# A nanobody against a cupin domain

How do you grip a surface where glutamates, a lysine and small hydrophobic patches crowd together along β-strands? Covering a charge strips away its water, so a binder must offer polar partners in return while fitting the nonpolar surface next door. That is the problem posed by this site on a cupin type-2 domain-containing protein. All structures and binding effects here are model predictions, not experimental findings.

The target: MKGFVTDIEKQTLENDNFRKVLYTSEHNQLVLMSLLPKEEIGLETHADNDQFFRFEKGEGKCLIDGNECELKDGVAVIVPAGAEHNIINTSETEPLKLYTLYSPPHHKDGLVRKTKEEAEADSPEFDGETTE

The starting nanobody: QVQLQESGGGLVQAGGSLRLSCAVSGSISNIFSTGWYRQAPGKQREFVASILSSGITLYRDSVKGRFTISRDNAKNTVYLQMNSLKPEDTAVYYCNANLRRSSGSFQTEQYWGQGTQVTVSS

The predicted pose of the binder on its target:
Amino acid sequence: MKGFVTDIEKQTLENDNFRKVLYTSEHNQLVLMSLLPKEEIGLETHADNDQFFRFEKGEGKCLIDGNECELKDGVAVIVPAGAEHNIINTSETEPLKLYTLYSPPHHKDGLVRKTKEEAEADSPEFDGETTE
Amino acid sequence: QVQLQESGGGLVQAGGSLRLSCAVSGSISNIFSTGWYRQAPGKQREFVASILSSGITLYRDSVKGRFTISRDNAKNTVYLQMNSLKPEDTAVYYCNANLRRSSGSFQTEQYWGQGTQVTVSS
């Protein structure tokens, strides 16, 4: 296997998709996200996944089981499995750019959704097929 | 160092309105957000609405268009105007303040009010 080596900061800053899966291994899945002004991922709970977030541009708010965190460039967040959470872009004008790791994978490998509406309409789950 | 005093809860018919108030006192210069959470019996406390120190307002999807959060800076009071109330809005409503920490942690320090009961009858 070759693994996956990238300039993750550049990839994250250049991504305009709501969700883009970059690499899926057996135990980790790397995903880029971009939230439009005032957009949010939405309140959710992942019973079987821990989720790491790293924010590269923008400002926002994170909710984790009723706890609030301020989001800025360089902030990292870990949401443990079973915690109810949301990521909210609090800017009126700028995108919130981030990458996230699901441990283990959550989405189908190679998934790309340009908008939140598309992602909500159809987002196939991980089916066991890794990138390599 | 922040004290929160809620008022305005009560019993109301479905379709009715209530206005909750939260008086905020103490060391308020570091506030990141002030808002409302609610907890129904047997459920986890859930986010309802918040207003950031910048003035930006955020709402849970299920209350958008029905609830309005606002702030009176002269009185240091945050309000939640609740219109078109439904039985599923029945809960204890908690005022919450989130302060930035001096330690450089981005996780806020939270302060909570005592809660006020809102009951919406069908």
């Amino acid at each position: 296997m070759k693994g996956f080596v990238t300039d993750i900061e550049k990839q994250t800053l250049e991504n305009d998709n709501f969700r883009k899966v970059l690499y899926t291994s057996e135990h980790n899945q790397l995903v880029l996200m971009s939230l439009l002004p005032k957009e949010e991922i939405g309140l959710e709970t992942h019973a079987d996944n821990d989720q790491f977030f790293r924010f590269e541009k923008g400002e926002g708010k994170c909710l984790i089981d009723g706890n609030e965190c301020e989001l800025k460039d360089g902030v990292a967040v870990i949401v443990p499995a079973g915690a109810e959470h949301n990521i909210i872009n609090t800017s009126e004008t700028e995108p919130l750019k981030l990458y996230t790791l699901y441990s283990p994978p959550h989405h189908k490998d190679g998934l790309v959704r340009k908008t939140k509406e598309e992602a909500e309409a159809d987002s196939p789950e991980f089916d066991g097929e890794t990138t390599e | 160092q922040v004290q929160l005093q809620e008022s305005g809860g009560g019993l109301v018919q479905a379709g009715g309105s209530l206005r909750l108030s939260c008086a905020v006192s103490g060391s308020i210069s570091n506030i990141f957000s002030t808002g409302w959470y609610r907890q129904a019996p047997g459920k986890q406390r859930e986010f309802v609405a918040s207003i950031l120190s910048s003035g930006i307002t955020l709402y849970r999807d299920s209350v958008k268009g029905r609830f309005t959060i606002s702030r009176d800076n002269a009185k240091n009071t945050v309000y939640l105007q609740m219109n078109s109330l439904k039985p599923e809005d029945t809960a204890v409503y908690y005022c919450n303040a989130n302060l930035r920490r001096s330690s450089g942690s981005f996780q806020t320090e939270q302060y909570w009010g005592q809660g006020t009961q809102v009951t919406v009858s069908s």

Numbering is sequential along each chain and follows no antibody scheme. Each mutant is made from the best design so far, the parent, and compared with it.

At the start, the binder's CDR3 runs along the target strand bearing Glu68, Cys69 and Glu70. CDR1 and CDR2 lie against target Lys61, while framework aromatics cover target Leu63 and Gly66.

## p.Ser102Gly/p.Gln107Asn

Can you say whether p.Ser102Gly/p.Gln107Asn raises binding? It doesn't; predicted binding falls. In the parent's CDR3, Ser102 has no lasting contact and Gln107 rests on target Cys69. The mutant cannot be placed reliably on the target, so its contacts are unknown. Asparagine may fall short, or glycine may loosen the loop.

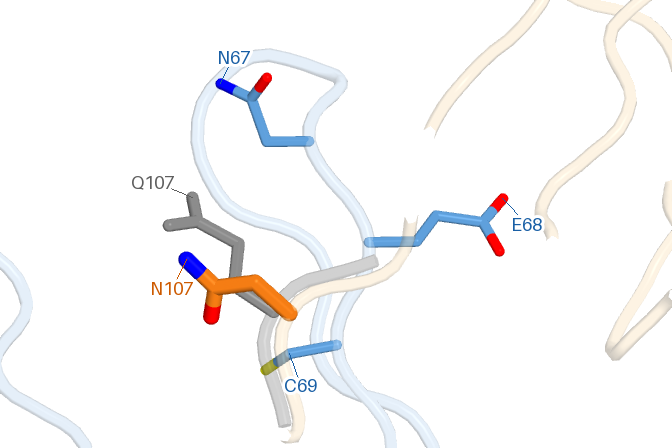
Binder p.Gln107Asn near target Asn67, Glu68 and Cys69, with the old side chain gray, the new one orange and target residues blue. The close-ups each come from a single predicted structure, whose polar contacts are dashed; the text counts only contacts that most of the models share.

## p.Leu52Ser/p.Asn98Tyr

Could p.Leu52Ser/p.Asn98Tyr boost affinity? No, the model suggests it reduces binding. The parent's Leu52, in CDR2, leans on target Thr90, and its Asn98, in CDR3, both touches and hydrogen-bonds to target Glu68. No dependable binding mode emerges for the mutant. Serine gives up nonpolar surface, and tyrosine may be too bulky for asparagine's place.

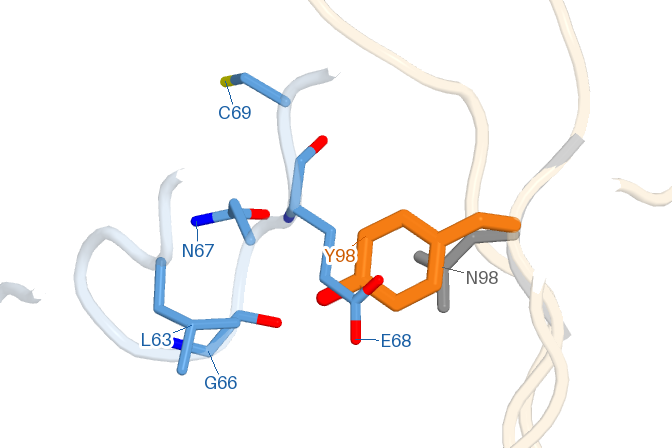
Binder p.Asn98Tyr, overlaid on the parent's pose, near target Gly66, Asn67 and Glu68.

## p.Phe32Arg/p.Thr57Asp

How does p.Phe32Arg/p.Thr57Asp change affinity? It probably lowers it, by prediction. The parent's Phe32, in CDR1, lies against target Lys61 and Glu70, while Thr57 in CDR2 only grazes target Lys38. The mutant's placement is uncertain. Arginine might seem a good match for the glutamate, but it would also bring positive charge toward Lys61 and give up the ring.

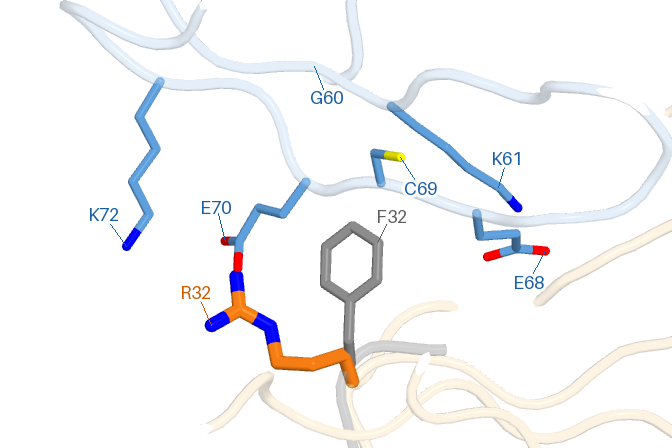
Binder p.Phe32Arg, overlaid on the parent's pose, near target Lys61, Glu68 and Glu70.

## p.Phe106Tyr/p.Thr108Arg

If you tried p.Phe106Tyr/p.Thr108Arg, what would you anticipate? The prediction is a decline in binding. Both CDR3 positions pair with the target strand backbone to backbone, binder Phe106 with Glu70 and binder Thr108 with Glu68. The phenyl ring also covers target Glu70, Lys72 and Val75. The mutant finds no convincing fit; perhaps the larger side chains disturb that pairing.

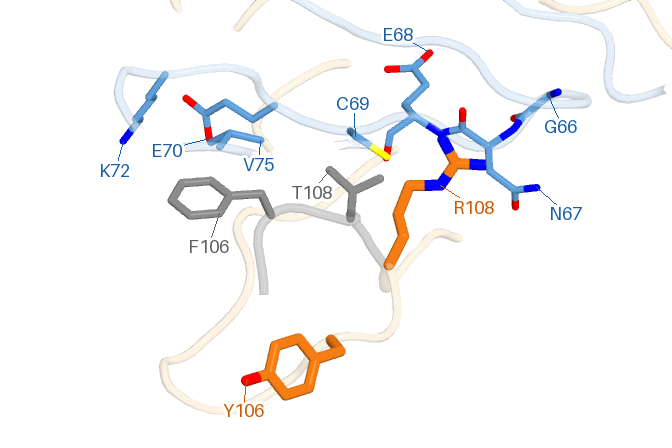
Binder p.Phe106Tyr/p.Thr108Arg, overlaid on the parent's pose, near target Glu68, Glu70, Lys72 and Val75.

## p.Ser33Thr/p.Asn98His

Does p.Ser33Thr/p.Asn98His compromise binding relative to the parent? Yes, in the model it does. The parent's Ser33, in CDR1, and Asn98 both hydrogen-bond to target Glu68. Threonine and histidine can donate such bonds too, yet the mutant's position is unresolved. Shape may matter as much as polarity around this glutamate.

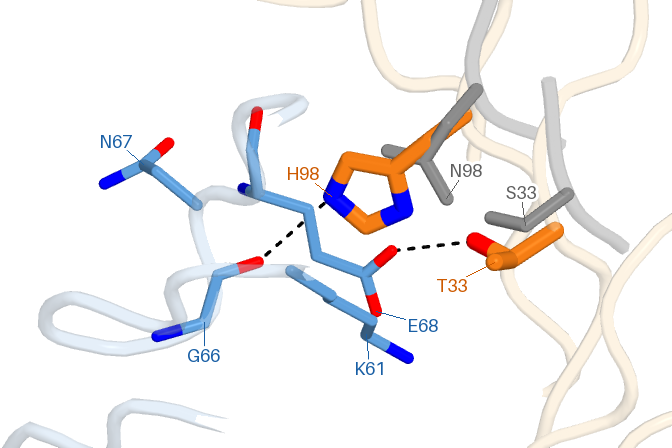
Binder p.Ser33Thr/p.Asn98His near target Lys61, Asn67 and Glu68.

## p.Phe32Tyr/p.Asn98Glu

Would you say p.Phe32Tyr/p.Asn98Glu raises binding? It doesn't; computed binding drops, and no trustworthy complex forms. Tyrosine keeps the ring that lies on target Lys61 and Glu70. Glutamate, however, replaces a hydrogen-bond partner of target Glu68 with a like charge. Repulsion is a plausible cause, though the pair cannot tell us what either mutation does alone.

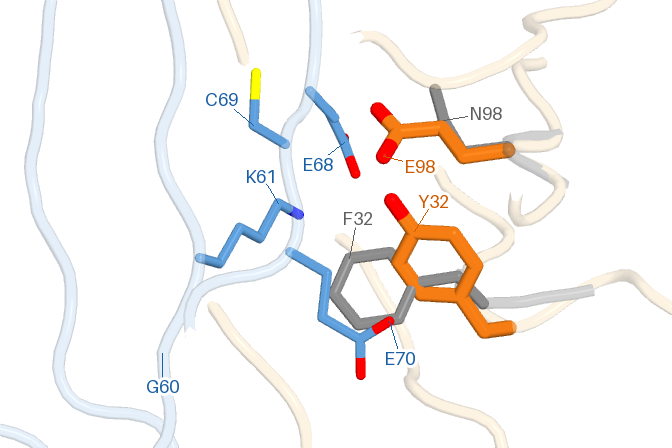
Binder p.Phe32Tyr/p.Asn98Glu, overlaid on the parent's pose, near target Lys61, Glu68 and Glu70.

## p.Leu58Pro/p.Phe106Arg

Could p.Leu58Pro/p.Phe106Arg strengthen the interaction? No, it is expected to weaken it. The parent's Leu58, in CDR2, sits against target Lys61 and Ile88, and its Phe106 reaches target Lys72 and Val75. The model cannot settle where the mutant sits. Proline may distort the binder's backbone, while arginine would put a positive charge beside a lysine.

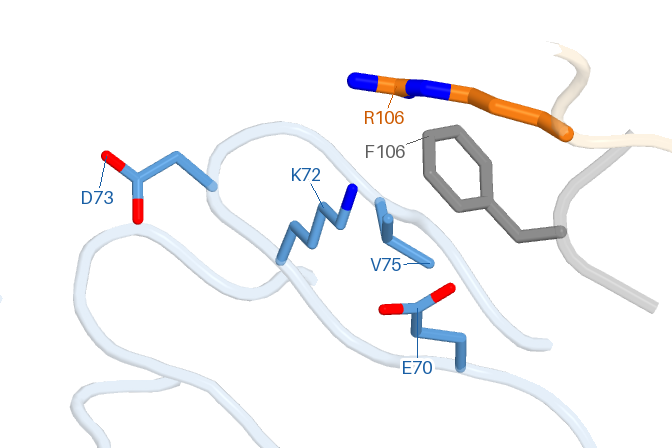
Binder p.Phe106Arg, overlaid on the parent's pose, near target Glu70, Lys72 and Val75.

## p.Asn98Gly/p.Gln107Asn

What does p.Asn98Gly/p.Gln107Asn do to affinity? It probably lowers it, according to the model, which offers no firm placement. Glycine removes the side chain that meets target Glu68, and asparagine shortens the one on target Cys69. Together they may leave CDR3 too little hold on the strand.

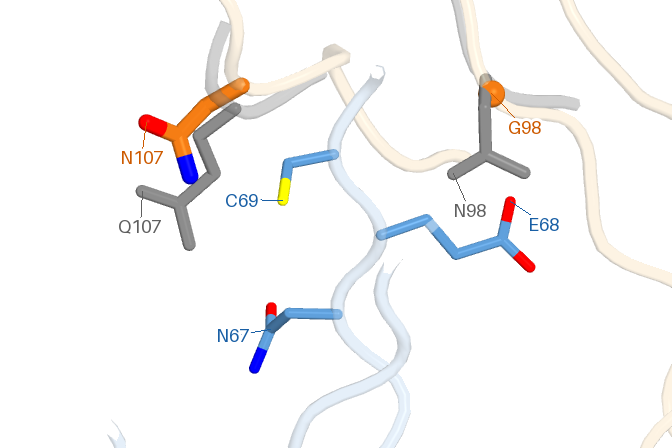
Binder p.Asn98Gly/p.Gln107Asn near target Asn67, Glu68 and Cys69.

## p.Asn98Gly/p.Phe106Trp

What would you expect from p.Asn98Gly/p.Phe106Trp? A decline in predicted binding, with the complex ill defined. Tryptophan offers a broader ring to target Lys72 and Val75, but the asparagine facing target Glu68 is gone. We cannot tell whether the larger ring fits badly or merely fails to compensate.

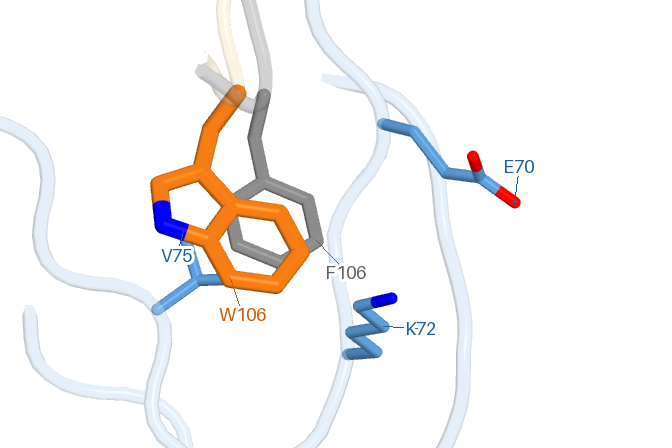
Binder p.Phe106Trp near target Glu70, Lys72 and Val75.

## p.Ser33Gly/p.Arg100Phe

Does p.Ser33Gly/p.Arg100Phe compromise binding? Yes, that is the prediction. In the parent, Ser33 hydrogen-bonds to target Glu68, and Arg100 in CDR3 forms a salt bridge with target Glu70. Neither new side chain can satisfy a carboxylate, which may be why the mutant has no clear binding mode.

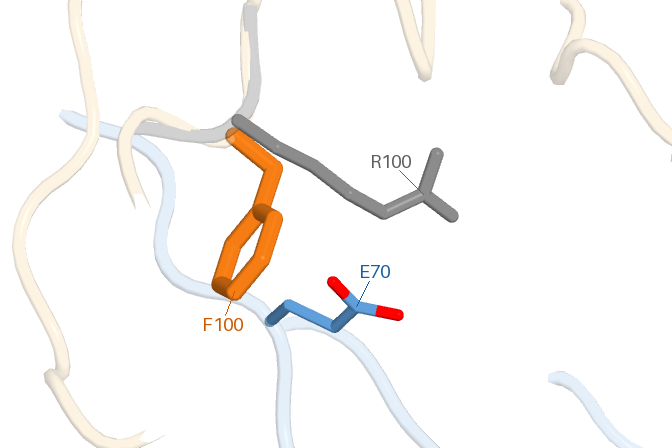
Binder p.Arg100Phe, overlaid on the parent's pose, near target Glu70.

## p.Asn98Gly/p.Phe106Leu

Can you tell whether p.Asn98Gly/p.Phe106Leu raises binding? It doesn't; modelled binding falls, and the placement is unreliable. Leucine stays hydrophobic but offers target Lys72 and Val75 no flat face. Glycine at binder position 98 has now fared worse with three different partners, which makes the loss of asparagine beside target Glu68 a suspect.

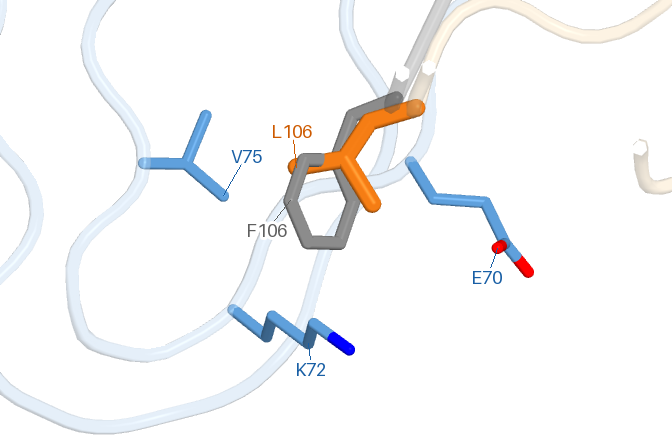
Binder p.Phe106Leu near target Glu70, Lys72 and Val75.

## p.Leu52His/p.Leu58Ile

Could p.Leu52His/p.Leu58Ile boost affinity? Yes, it is predicted to, and this mutant becomes the parent. In CDR2, His52 rests on target Thr90 as leucine did. Ile58 keeps target Ile88 but touches target Glu40 in place of Lys61.

Elsewhere, binder Phe32 gains contact with target Cys69, binder Phe47 with target Leu43, and binder Ile56 with target Lys38. Binder Asp61 is no longer close to the like-charged target Glu40, although binder Tyr37 loses its hydrogen bond to target Glu68. The gain may come from this wider resettling, and neither mutation can claim it alone.

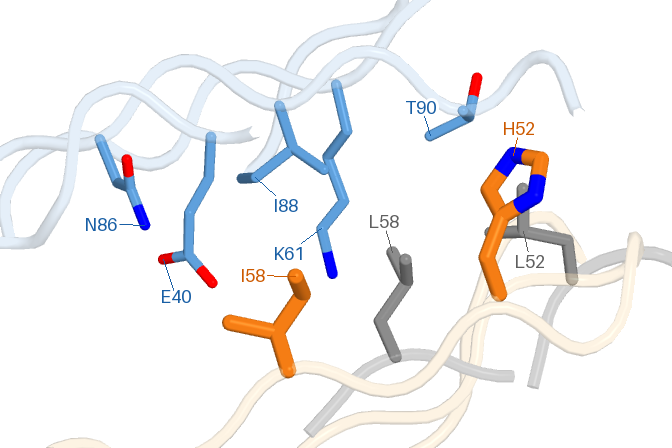
Binder p.Leu52His/p.Leu58Ile near target Glu40, Lys61, Ile88 and Thr90.

## p.Phe32Val/p.Asn98Gln

How does p.Phe32Val/p.Asn98Gln change affinity? It lowers predicted affinity sharply. In the new parent, Phe32 spans target Lys61, Cys69 and Glu70, and Asn98 nestles against target Glu68. The mutant cannot be positioned with any assurance. Valine probably covers too little, and glutamine may carry its amide too far.

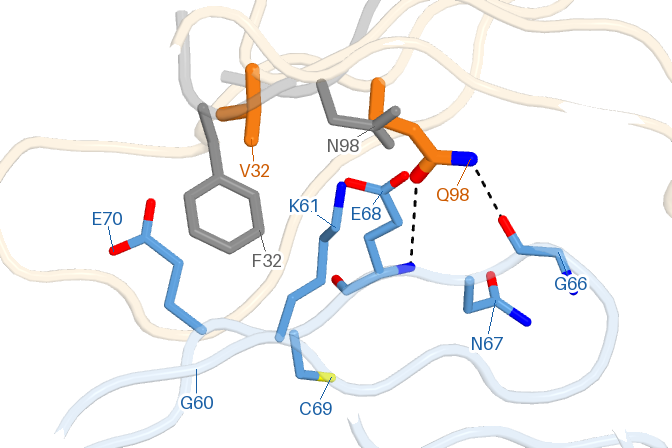
Binder p.Phe32Val/p.Asn98Gln near target Lys61, Glu68, Cys69 and Glu70.

## p.Phe32Lys/p.Asn98Arg

Suppose you tried p.Phe32Lys/p.Asn98Arg: what would you anticipate? A steep decline in computed binding, with no credible complex. Positive charges look attractive beside target Glu68 and Glu70. But they replace a ring and a compact amide with long, flexible chains, and binder Lys32 would neighbour target Lys61. Opposite charge apparently does not make up for shape here.

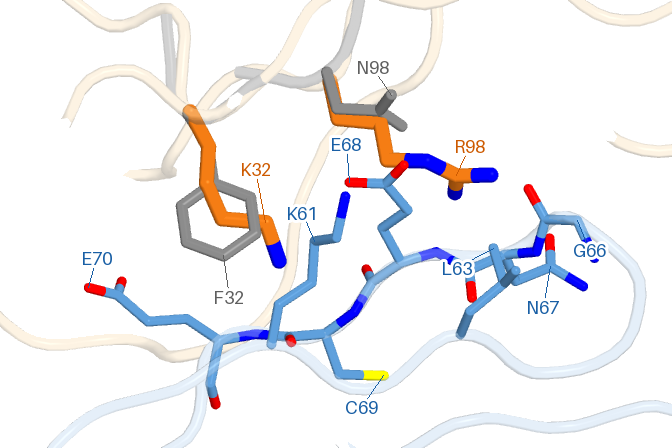
Binder p.Phe32Lys/p.Asn98Arg, overlaid on the parent's pose, near target Lys61, Glu68 and Glu70.

## p.Phe32Tyr/p.Ser54Asp

Does p.Phe32Tyr/p.Ser54Asp compromise binding? No, it is a large predicted improvement, and it becomes the parent. Like phenylalanine, binder Tyr32 lies on target Cys69 and Glu70, but it also touches Glu68 and hydrogen-bonds to Lys61 and the Glu70 backbone. In CDR2, Ser54 only brushed target Thr90 and Glu92, whereas Asp54 forms a salt bridge with target Lys61.

The binder also shifts. Its Tyr37 regains the hydrogen bond to target Glu68, and its Phe47 makes a backbone hydrogen bond with target Glu84, though its Glu46 now approaches that same acid. Binder Ser33 and Ser50 lose their hydrogen bonds to target Glu68 and Lys61 respectively, and binder His52 leaves target Thr90.

Both new side chains engage the target's lysine, which may explain the gain, but their shares are unknown. The earlier decline with Tyr32 may therefore reflect its partner Glu98, or the different parent.

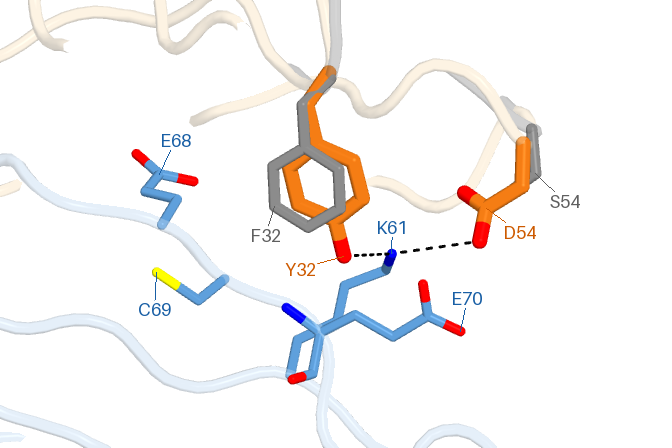
Binder p.Phe32Tyr/p.Ser54Asp, with the old binder overlaid on the new pose, near target Lys61, Glu68, Cys69 and Glu70.

## p.Asn96Asp/p.Phe106Arg

Would you say p.Asn96Asp/p.Phe106Arg raises binding? It doesn't; predicted binding falls far, and the mutant's placement is in doubt. The parent's Asn96, in CDR3, hydrogen-bonds to the backbone of target Gly66, and its Phe106 covers target Lys72 and Val75. Aspartate cannot donate to a backbone carbonyl as asparagine can, and arginine again seems a poor match for a lysine and a valine.

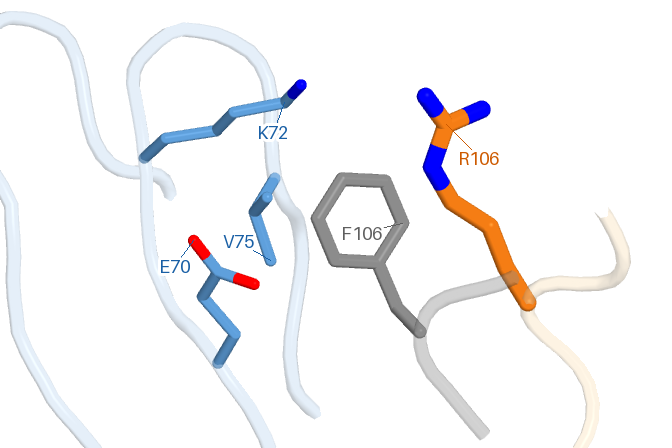
Binder p.Phe106Arg, overlaid on the parent's pose, near target Glu70, Lys72 and Val75.

## p.Tyr32Asn/p.Thr108Asp

Could p.Tyr32Asn/p.Thr108Asp boost affinity? No, it is expected to reduce it greatly, and no reliable arrangement emerges. Asparagine is polar but probably too small to bridge target Lys61 and the Glu68 to Glu70 stretch as Tyr32 does. The parent's Thr108 hydrogen-bonds to the backbone of target Glu68, and aspartate would bring negative charge toward that acidic strand.

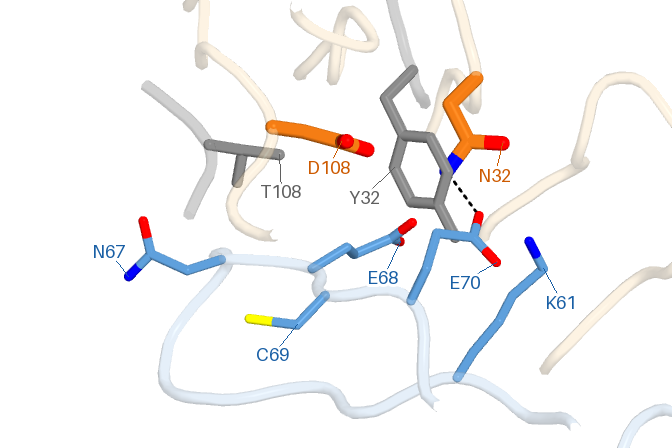
Binder p.Tyr32Asn/p.Thr108Asp near target Lys61, Glu68 and Glu70.

## What this target wants

The best design carries p.Phe32Tyr/p.Leu52His/p.Ser54Asp/p.Leu58Ile. Its predicted binding is far better than the start's, and its interface is modelled with confidence.

Its sequence: QVQLQESGGGLVQAGGSLRLSCAVSGSISNIYSTGWYRQAPGKQREFVASIHSDGITIYRDSVKGRFTISRDNAKNTVYLQMNSLKPEDTAVYYCNANLRRSSGSFQTEQYWGQGTQVTVSS

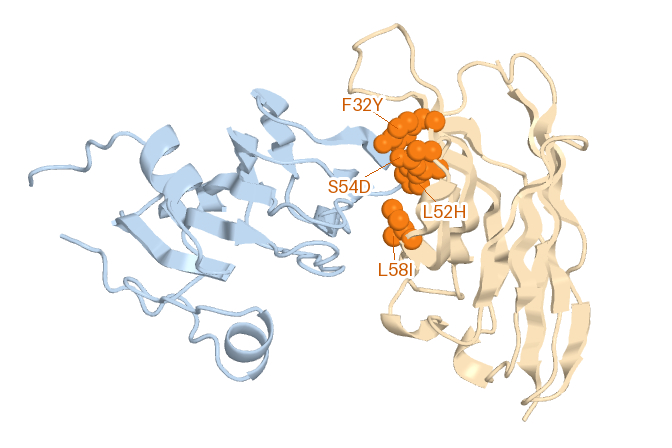
The final complex, with the target pale blue, the binder pale orange and side chains that differ from the start as orange spheres.

The predictions favor surrounding target Lys61 with polar partners: a hydrogen-bonding aromatic at binder position 32, histidine at 52 and an acid at 54. Target Glu68 takes hydrogen bonds from binder Tyr37, Ser50 and His52, and target Glu70 pairs with binder Arg100.

Along the target backbone at Gly66 and Glu68, they favor compact, neutral side chains: binder Asn96, Asn98 and Thr108. Hydrophobic residues complete the fit, with binder Phe106 on target Lys72 and Val75, Ile58 on target Leu63 and Ile88, and Phe47 on target Leu43 and Leu63.

They disfavor losing the ring at binder position 32, replacing Asn98 or Phe106, and adding charge at 96 or 108. Mutations always came in pairs, so these preferences remain inferences. On this acidic surface, the predictions favor a close fit and well-placed partners over simply adding positive charge.